# Remodelling a helical minibinder against a thioesterase superfamily protein

A single methionine anchors the binding site on this target, a thioesterase superfamily protein from Bacteroidota. The starting minibinder, 91 residues long, surrounds that methionine's side chain with phenylalanines and hydrogen-bonds to its backbone. Every structure and every verdict on binding here comes from prediction, and none has been measured.

Target sequence: MTPYFAETRIRWSDLDANRHLANASYMNFTSYARMDYLRHLGIHMRDLMKWNLGPAVLREEFSFFKEGYDNEDIIITVEVTGMSKQGEMFEFTHNLYKKKDGTHMAYSRVLGVWFSMDQRKITPPPTEMLEKFQKVVAQDAKVLSLADLKNLPVKPQNINIEDWL

Starting binder: SRFDGRVFLFEEFIEQFLNFMREQVEGYADSDPEKARRLEELLQAMEEMAERFEEVDFEEMSDEEAEEVLREFSDEFDEYFEEARRILRSS

The two are predicted to dock like this:
């Protein structure tokens, strides 16, 4: 089955000094694709504001295979490849392809959570939203849990800056 | 204010989308100038919306008024987002 996808075009302003698609532009493209996907599922900004619900990305990883060049059309797939039992955690997977010939440009995986925006607290989404996601979650999707947050490869650690000077 | 979380996050969504739209206007400027023009008009409207949202003083209104303002701006954002999707998917 063909995954959902969004379309965009590379422009020279999206390029790094080597005239290839800049890594930061991949993040912008996949962020747009996720917003486009939410709308496709019938989840709009007015719903998120009404539900007091916001997403927070905790980890984004990219693998880059082939360069993108100026004036190329690309497609960006969106798949829900992980979800917690109550839906408060999610994983999106993206693949980027050149539209002209299907060249696989990049792979991305995004781990995130839903937050109560006013309380700044992880929260399950409303049942209505959870049901929409359950219909589209990948057949072999991961079952996520809060323990997966403890297994992130790096945890924050403040330094005493005076020790470095 | 109890609305600070939603205000902050909405401003972030606007900023993310504005950045994306600027890239798309540039992406089509040479190859499809009419699409670029339509996207630029939309971008200008969204920038004006963002400026109006920044000027709202949520602390000087009732909770009911604040909820209505948030709803109205989110509806406006949704309108612009849908129009952008239509333009980007058009031939």
């Amino acid at each position: 089955m063909t995954p959902y996808f969004a379309e965009t075009r590379i422009r020279w302003s999206d390029l790094d000094a080597n005239r290839h698609l800049a890594n930061a532009s991949y993040m912008n493209f996949t962020s747009y694709a996720r917003m486009d996907y939410l709308r496709h599922l019938g989840i709009h900004m007015r719903d998120l504001m009404k539900w007091n619900l916001g997403p927070a990305v905790l980890r984004e990883e990219f693998s880059f295979f082939k360069e993108g060049y100026d004036n190329e059309d690309i497609i960006i797939t969106v798949e829900v490849t992980g979800m917690s039992k109550q839906g408060e955690m999610f994983e999106f997977t993206h693949n980027l392809y050149k539209k002209k010939d299907g060249t696989h440009m990049a792979y991305s995986r995004v781990l995130g959570v839903w937050f109560s925006m006013d309380q700044r607290k992880i929260t399950p989404p409303p049942t209505e939203m959870l049901e929409k996601f359950q219909k589209v979650v990948a057949q072999d999707a991961k079952v996520l849990s809060l323990a997966d947050l403890k297994n992130l490869p790096v945890k924050p650690q403040n330094i005493n800056i005076e020790d470095w000077l | 204010s109890r609305f600070d979380g939603r205000v902050f996050l909405f401003e972030e969504f606007i900023e993310q989308f504005l950045n994306f739209m600027r890239e798309q206007v540039e992406g089509y400027a040479d190859s499809d100038p009419e699409k670029a023009r339509r996207l630029e008009e939309l971008l200008q409207a969204m920038e004006e919306m963002a400026e109006r949202f920044e000027e709202v003083d949520f602390e000087e209104m009732s909770d009911e008024e604040a909820e209505e303002v948030l709803r109205e701006f989110s509806d406006e954002f949704d309108e612009y987002f849908e129009e952008a999707r239509r333009i980007l998917r058009s031939s």

The methionine is target M45, which forms a greasy patch with M35 and M49. The binder covers it with F10 and F13 from helix 1 and F77 from helix 3. Each mutant is compared with its parent, the best design up to that point.

## F81M

Replacing F81 in binder helix 3 with methionine is predicted to be damaging. The phenylalanine ring lies against target Y32, M35, D36 and R39, whereas methionine reaches only R39. Both side chains are hydrophobic, but a slim, flexible chain probably cannot cover this surface as a broad ring does. F81 stays.

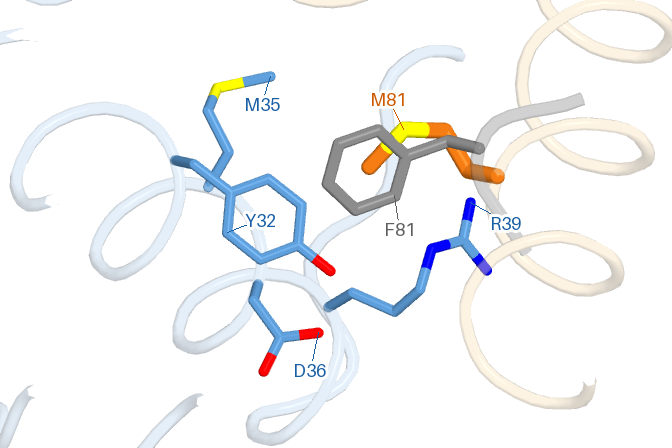
F81M, with the old side chain in gray, the new one in orange, and target Y32, M35, D36 and R39 in blue. In every panel, a dashed line is a polar contact in that particular model; the description keeps to bonds found in a majority of the models.

## D78Q

Predicted affinity decreases with D78Q in helix 3. The aspartate forms salt bridges with target R39 and R46 and hydrogen-bonds to the backbone of M45 and R46. Of these polar links, glutamine keeps only the bond to M45. A short carboxylate seems better suited to a spot where backbone amides and arginines converge, and the parent is retained.

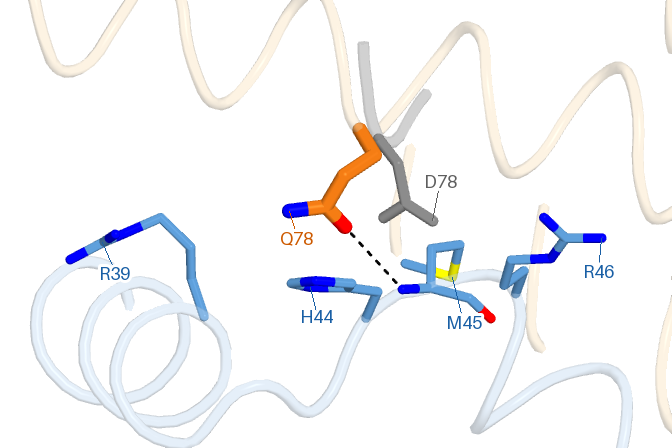
D78Q beside target R39, H44, M45 and R46.

## S74N

The helix 3 replacement S74N is predicted to diminish binding sharply. Serine nestles against target M45, R46 and M49, but with asparagine the binder cannot be placed reliably on the target. Crowding is a plausible cause, although there are no dependable new contacts to inspect. The mutant is dropped.

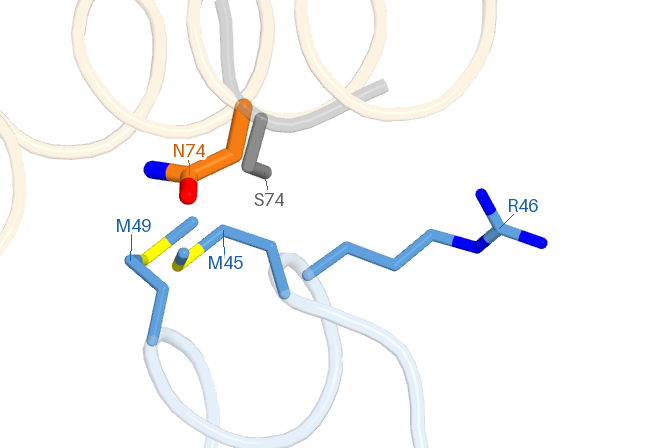
S74N with target M45, R46 and M49.

## F17Y

Adding a hydroxyl in helix 1 through F17Y lowers predicted affinity. Either ring rests against target Y32, so the contacts do not explain the loss. The binder keeps F17.

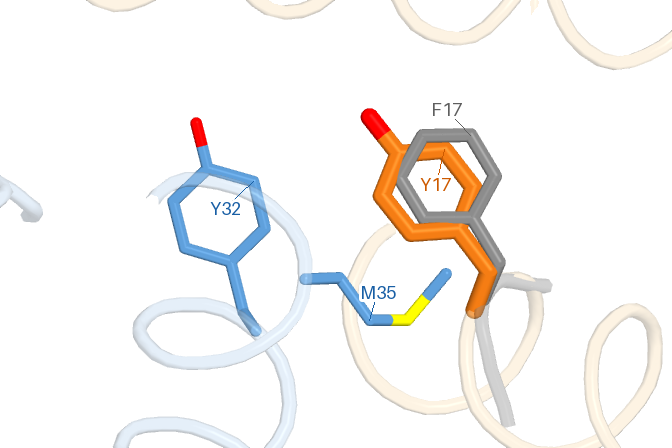
F17Y near target Y32 and M35.

## R6K/G27A/R85W

Together, R6K and G27A in helix 1 and R85W in helix 3 are predicted to be severely damaging. Lysine preserves the arginine's bond to the target M49 backbone and adds one to N52, but gives up the salt bridge with D118. Alanine settles against target R9 and R11, which glycine only grazes. Tryptophan touches target A6 and D36, at the cost of a hydrogen bond to Y4 and a salt bridge with D36.

Binder D78 also loses its pairing with target R39. The missing charge pairs may account for the result, but no one replacement can be blamed, and the set is discarded.

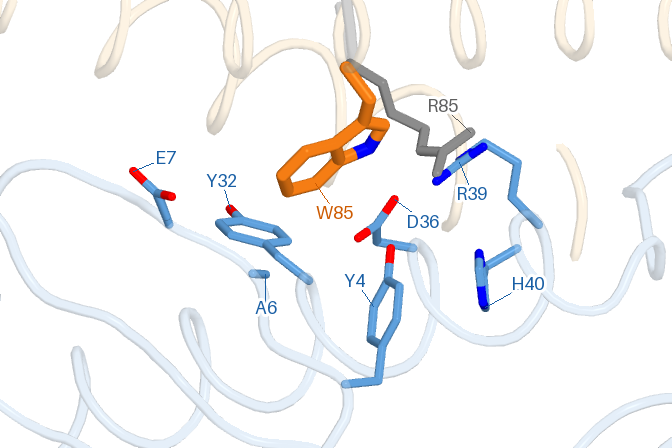
R85W amid target residues including Y4, A6, D36 and R39.

## E23Y/E26W/R89W

Predicted affinity decreases steeply for E23Y/E26W/R89W. In the parent's helix 1, E23 hydrogen-bonds to target N28 and lies near the like charge of D14, while E26 skims target R11 and S13. In helix 3, R89 bonds to target Y4 and pairs with D36. The mutant has no trustworthy bound arrangement. Bulky aromatics may fit these polar surroundings poorly, though their separate effects are unknown. The parent stands.

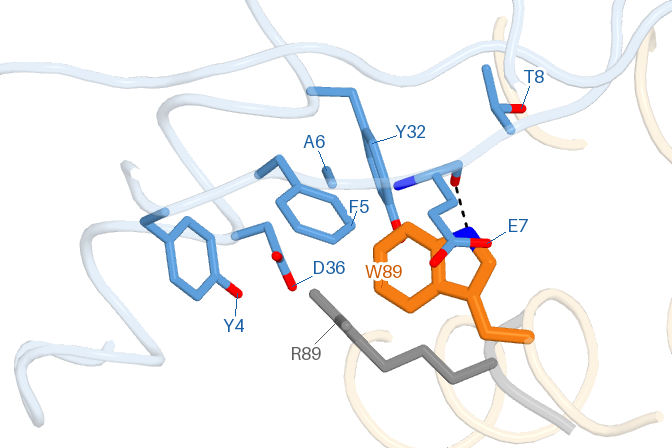
R89W with nearby target residues, among them Y4, E7, Y32 and D36.

## F20H

F20H, in helix 1, is predicted to be advantageous. Phenylalanine contacts target F29 and Y32, while histidine keeps only Y32. Nearby, binder E23 comes to rest against target R11 and binder E26 gains a salt bridge to it, although binder F81 loses touch with Y32. The smaller, more polar ring may let this part of the helix settle closer to R11. This mutant becomes the parent.

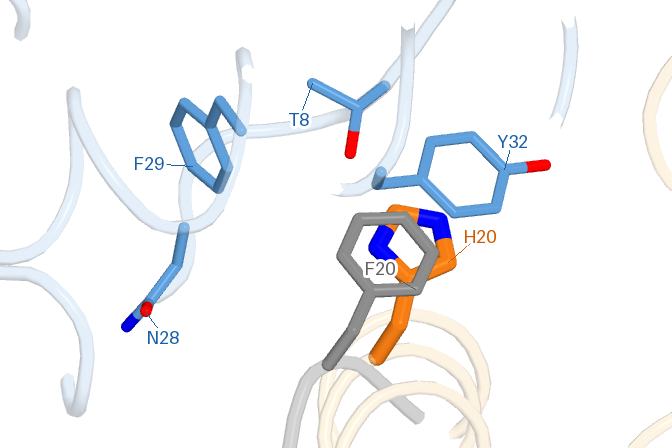
F20H among target T8, N28, F29 and Y32.

## R85H

Introducing R85H into helix 3 is predicted to boost binding further. Arginine pairs with target D36 but also holds its positive charge close to target R39. Histidine, usually neutral, hydrogen-bonds to both. Binder F81 regains target Y32, while the bonds to target Y4 and the salt bridge from binder D78 to R39 disappear.

The likely benefit is relief from repulsion with polar bonding preserved, a combination the earlier tryptophan does not provide. R85H joins F20H in the parent.

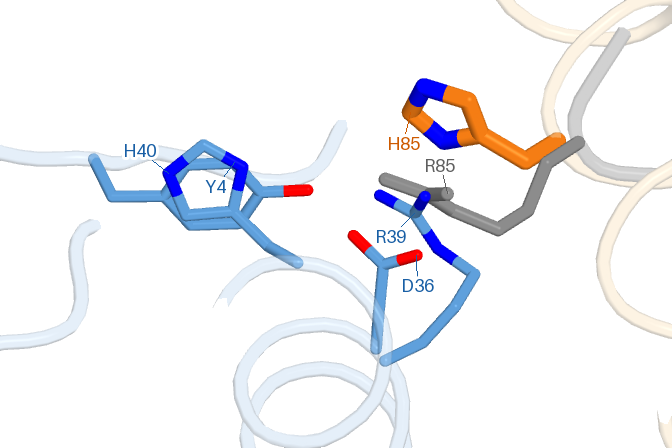
R85H beside target Y4, D36, R39 and H40.

## R2K/F77K/F81L

The combination R2K/F77K/F81L is predicted to diminish binding greatly. In the parent, loop residue R2 pairs with target D118, and in helix 3 F77 covers target M45 while F81 spans Y32, M35, D36 and R39. No convincing complex emerges for the mutant. Pushing a charge against methionine while removing a neighbouring ring plausibly disrupts the hydrophobic centre, but the effects cannot be separated. None is kept.

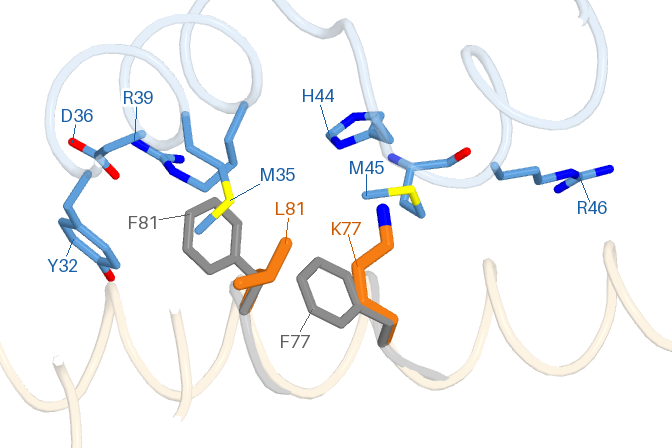
F81L and F77K laid onto the earlier design's pose, with target residues including Y32, M35, R39 and M45.

## F13A/E23S/D78Q

With F13A/E23S/D78Q, predicted affinity decreases. Alanine in helix 1 scarcely reaches the target surface that F13 covers at M35, M45 and P55. Glutamine at binder position 78 again loses the bond to the target R46 backbone. Serine at position 23 exchanges repulsion from target D14 for a hydrogen bond, which looks favorable locally but may be outweighed by the other losses. The parent is unchanged.

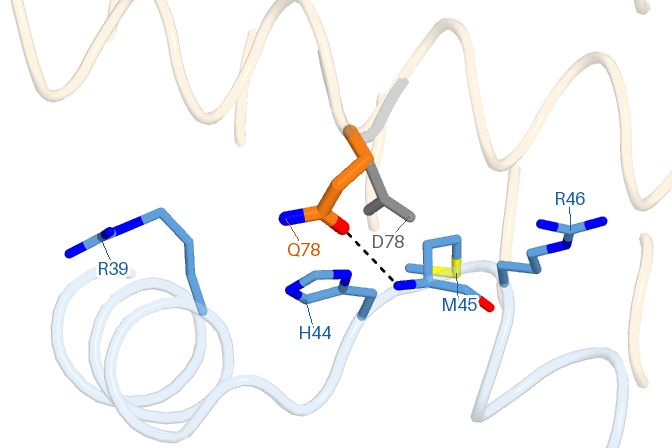
The D78Q replacement in this mutant, with target R39, H44, M45 and R46.

## R22Q/D75N/D78E

R22Q/D75N/D78E is predicted to be highly damaging. Position 22 in helix 1 has no lasting contact with the target in either form. In helix 3, D75N removes a salt bridge with target R46, and D78E gains a hydrogen bond to H44 but loses the one to the R46 backbone, along with its packing against M45. Binder R2 also parts from target D118.

A loosened hold around R46 is a reasonable explanation. Glutamate keeps the charge of aspartate, yet its extra length may misplace the carboxylate. The set is rejected.

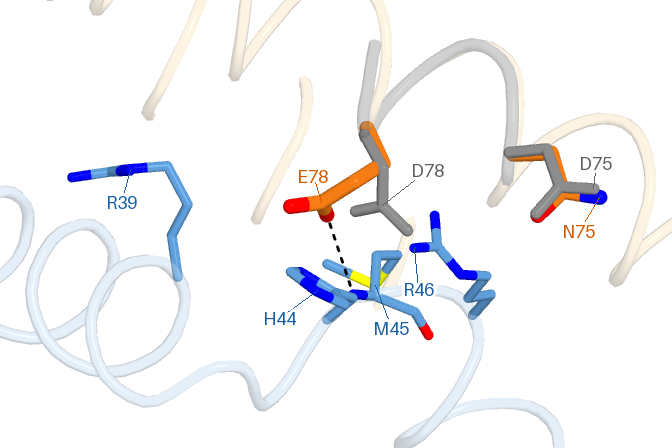
D78E and D75N facing target R39, H44, M45 and R46.

## S74W

A large fall in predicted affinity follows S74W. Serine fits against target M45 and R46, whereas tryptophan leaves the binder without a reliable docking position. As with asparagine, lack of room is the probable cause, and serine remains.

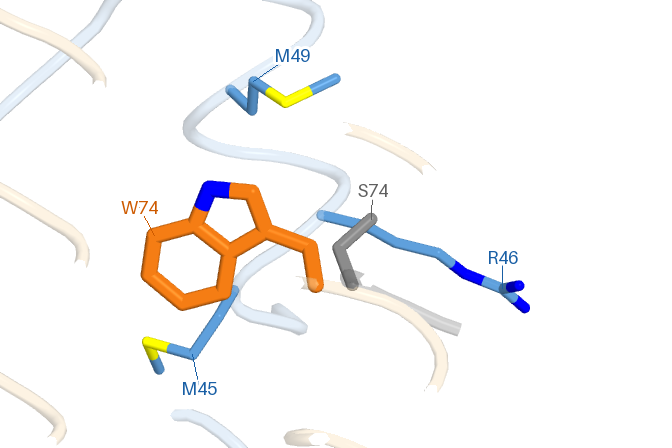
S74W with target M45, R46 and M49.

## S74V

S74V is predicted to be damaging, though less so than the other replacements here. Valine maintains contact with target M45 and R46 and adds M49. Elsewhere, binder R89 gains a bond to the target F5 backbone and binder R2 loses its salt bridge with D118. Extra contact need not mean a better fit: all the variants at this position suggest a space sized for serine, which is retained.

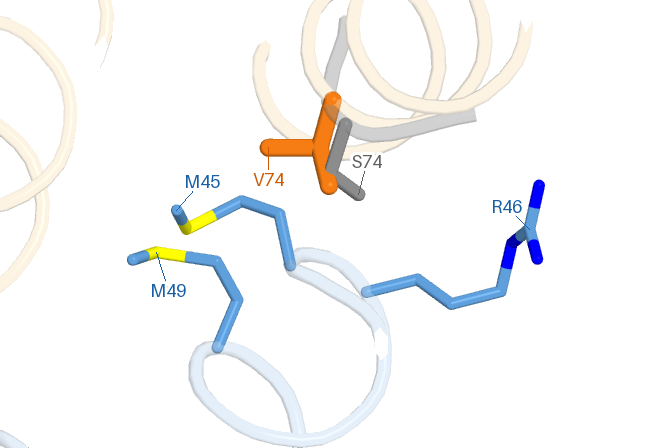
S74V with target M45, R46 and M49.

## R22Q

On its own, R22Q is predicted to be tolerated, with essentially no change. Neither side chain engages the target steadily. This points to D75N, D78E or both as the source of the earlier triple mutant's loss. With no gain on offer, the parent keeps R22.

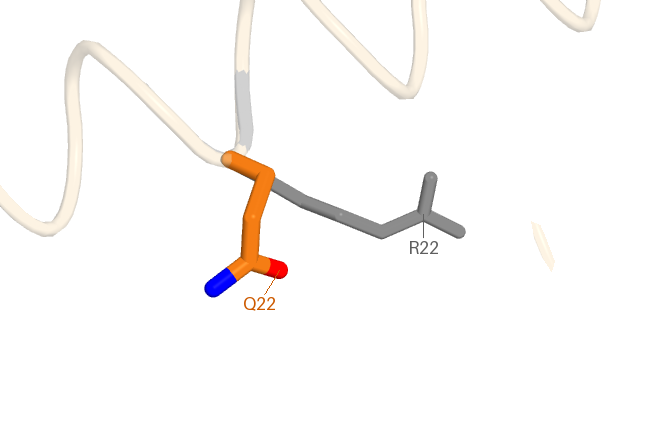
R22Q, with no target residue close enough to be drawn.

## Q16M/E23S/G27A

Predicted affinity increases with Q16M/E23S/G27A, all in helix 1. Methionine gives up glutamine's hydrogen bond to target S31 but lies across S31, Y32 and M35, extending the nonpolar contact. S23 hydrogen-bonds to target D14, where glutamate brings a like charge. A27 leans on target R9 in place of glycine's backbone hydrogen bond. Binder F17 loses contact with Y32, and binder R89 gains a bond to the target F5 backbone.

Better packing and less repulsion may both contribute, but no replacement is isolated. E23S and G27A each appear in an earlier losing mutant, so a combination's outcome is a poor guide to its individual parts. All three are carried forward.

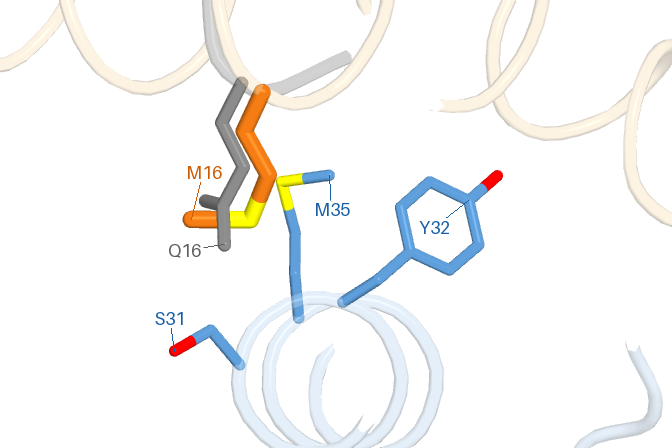
Q16M beside target S31, Y32 and M35.

## Q16M/F20H/E23S/G27A/R85H

The best design overall carries these five replacements. Its predicted binding is far better than that of the starting binder, and its interface is modelled with confidence.

Final binder: SRFDGRVFLFEEFIEMFLNHMRSQVEAYADSDPEKARRLEELLQAMEEMAERFEEVDFEEMSDEEAEEVLREFSDEFDEYFEEAHRILRSS

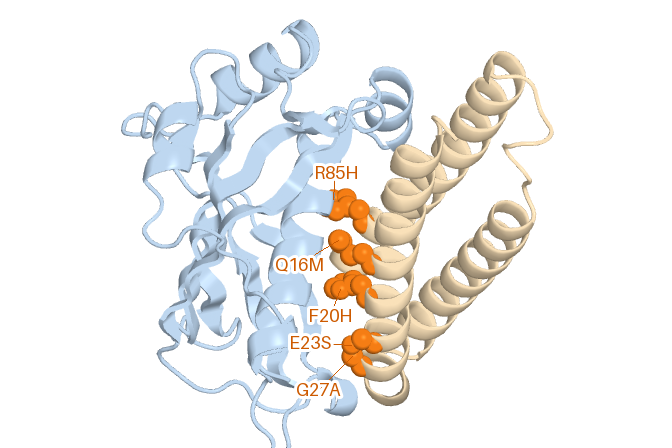
The final complex, with the target in pale blue, the binder in pale orange and the side chains that differ from the start as orange spheres.

## What this target wants from a binder

The predictions favor a hydrophobic centre, with binder F10, F13 and F77 around target M45, and a broad ring at position 81 across Y32 and M35. Beside it, they favor a small serine at 74 and aspartates at 75 and 78, which engage target R46, with D78 also bonding to the backbone of M45 and R46. Binder R2 and R6 pair with target D118, though neither is tested alone.

Around this centre, the preferred design uses histidine at 20 against target Y32 and histidine at 85 beside R39. As a group, methionine at 16, serine at 23 and alanine at 27 are also favored. The predictions argue against enlarging position 74, replacing D78, adding a hydroxyl to F17, stripping out the central rings or loading the polar rim with bulky aromatics. They also suggest keeping like charges away from target D14 and R39.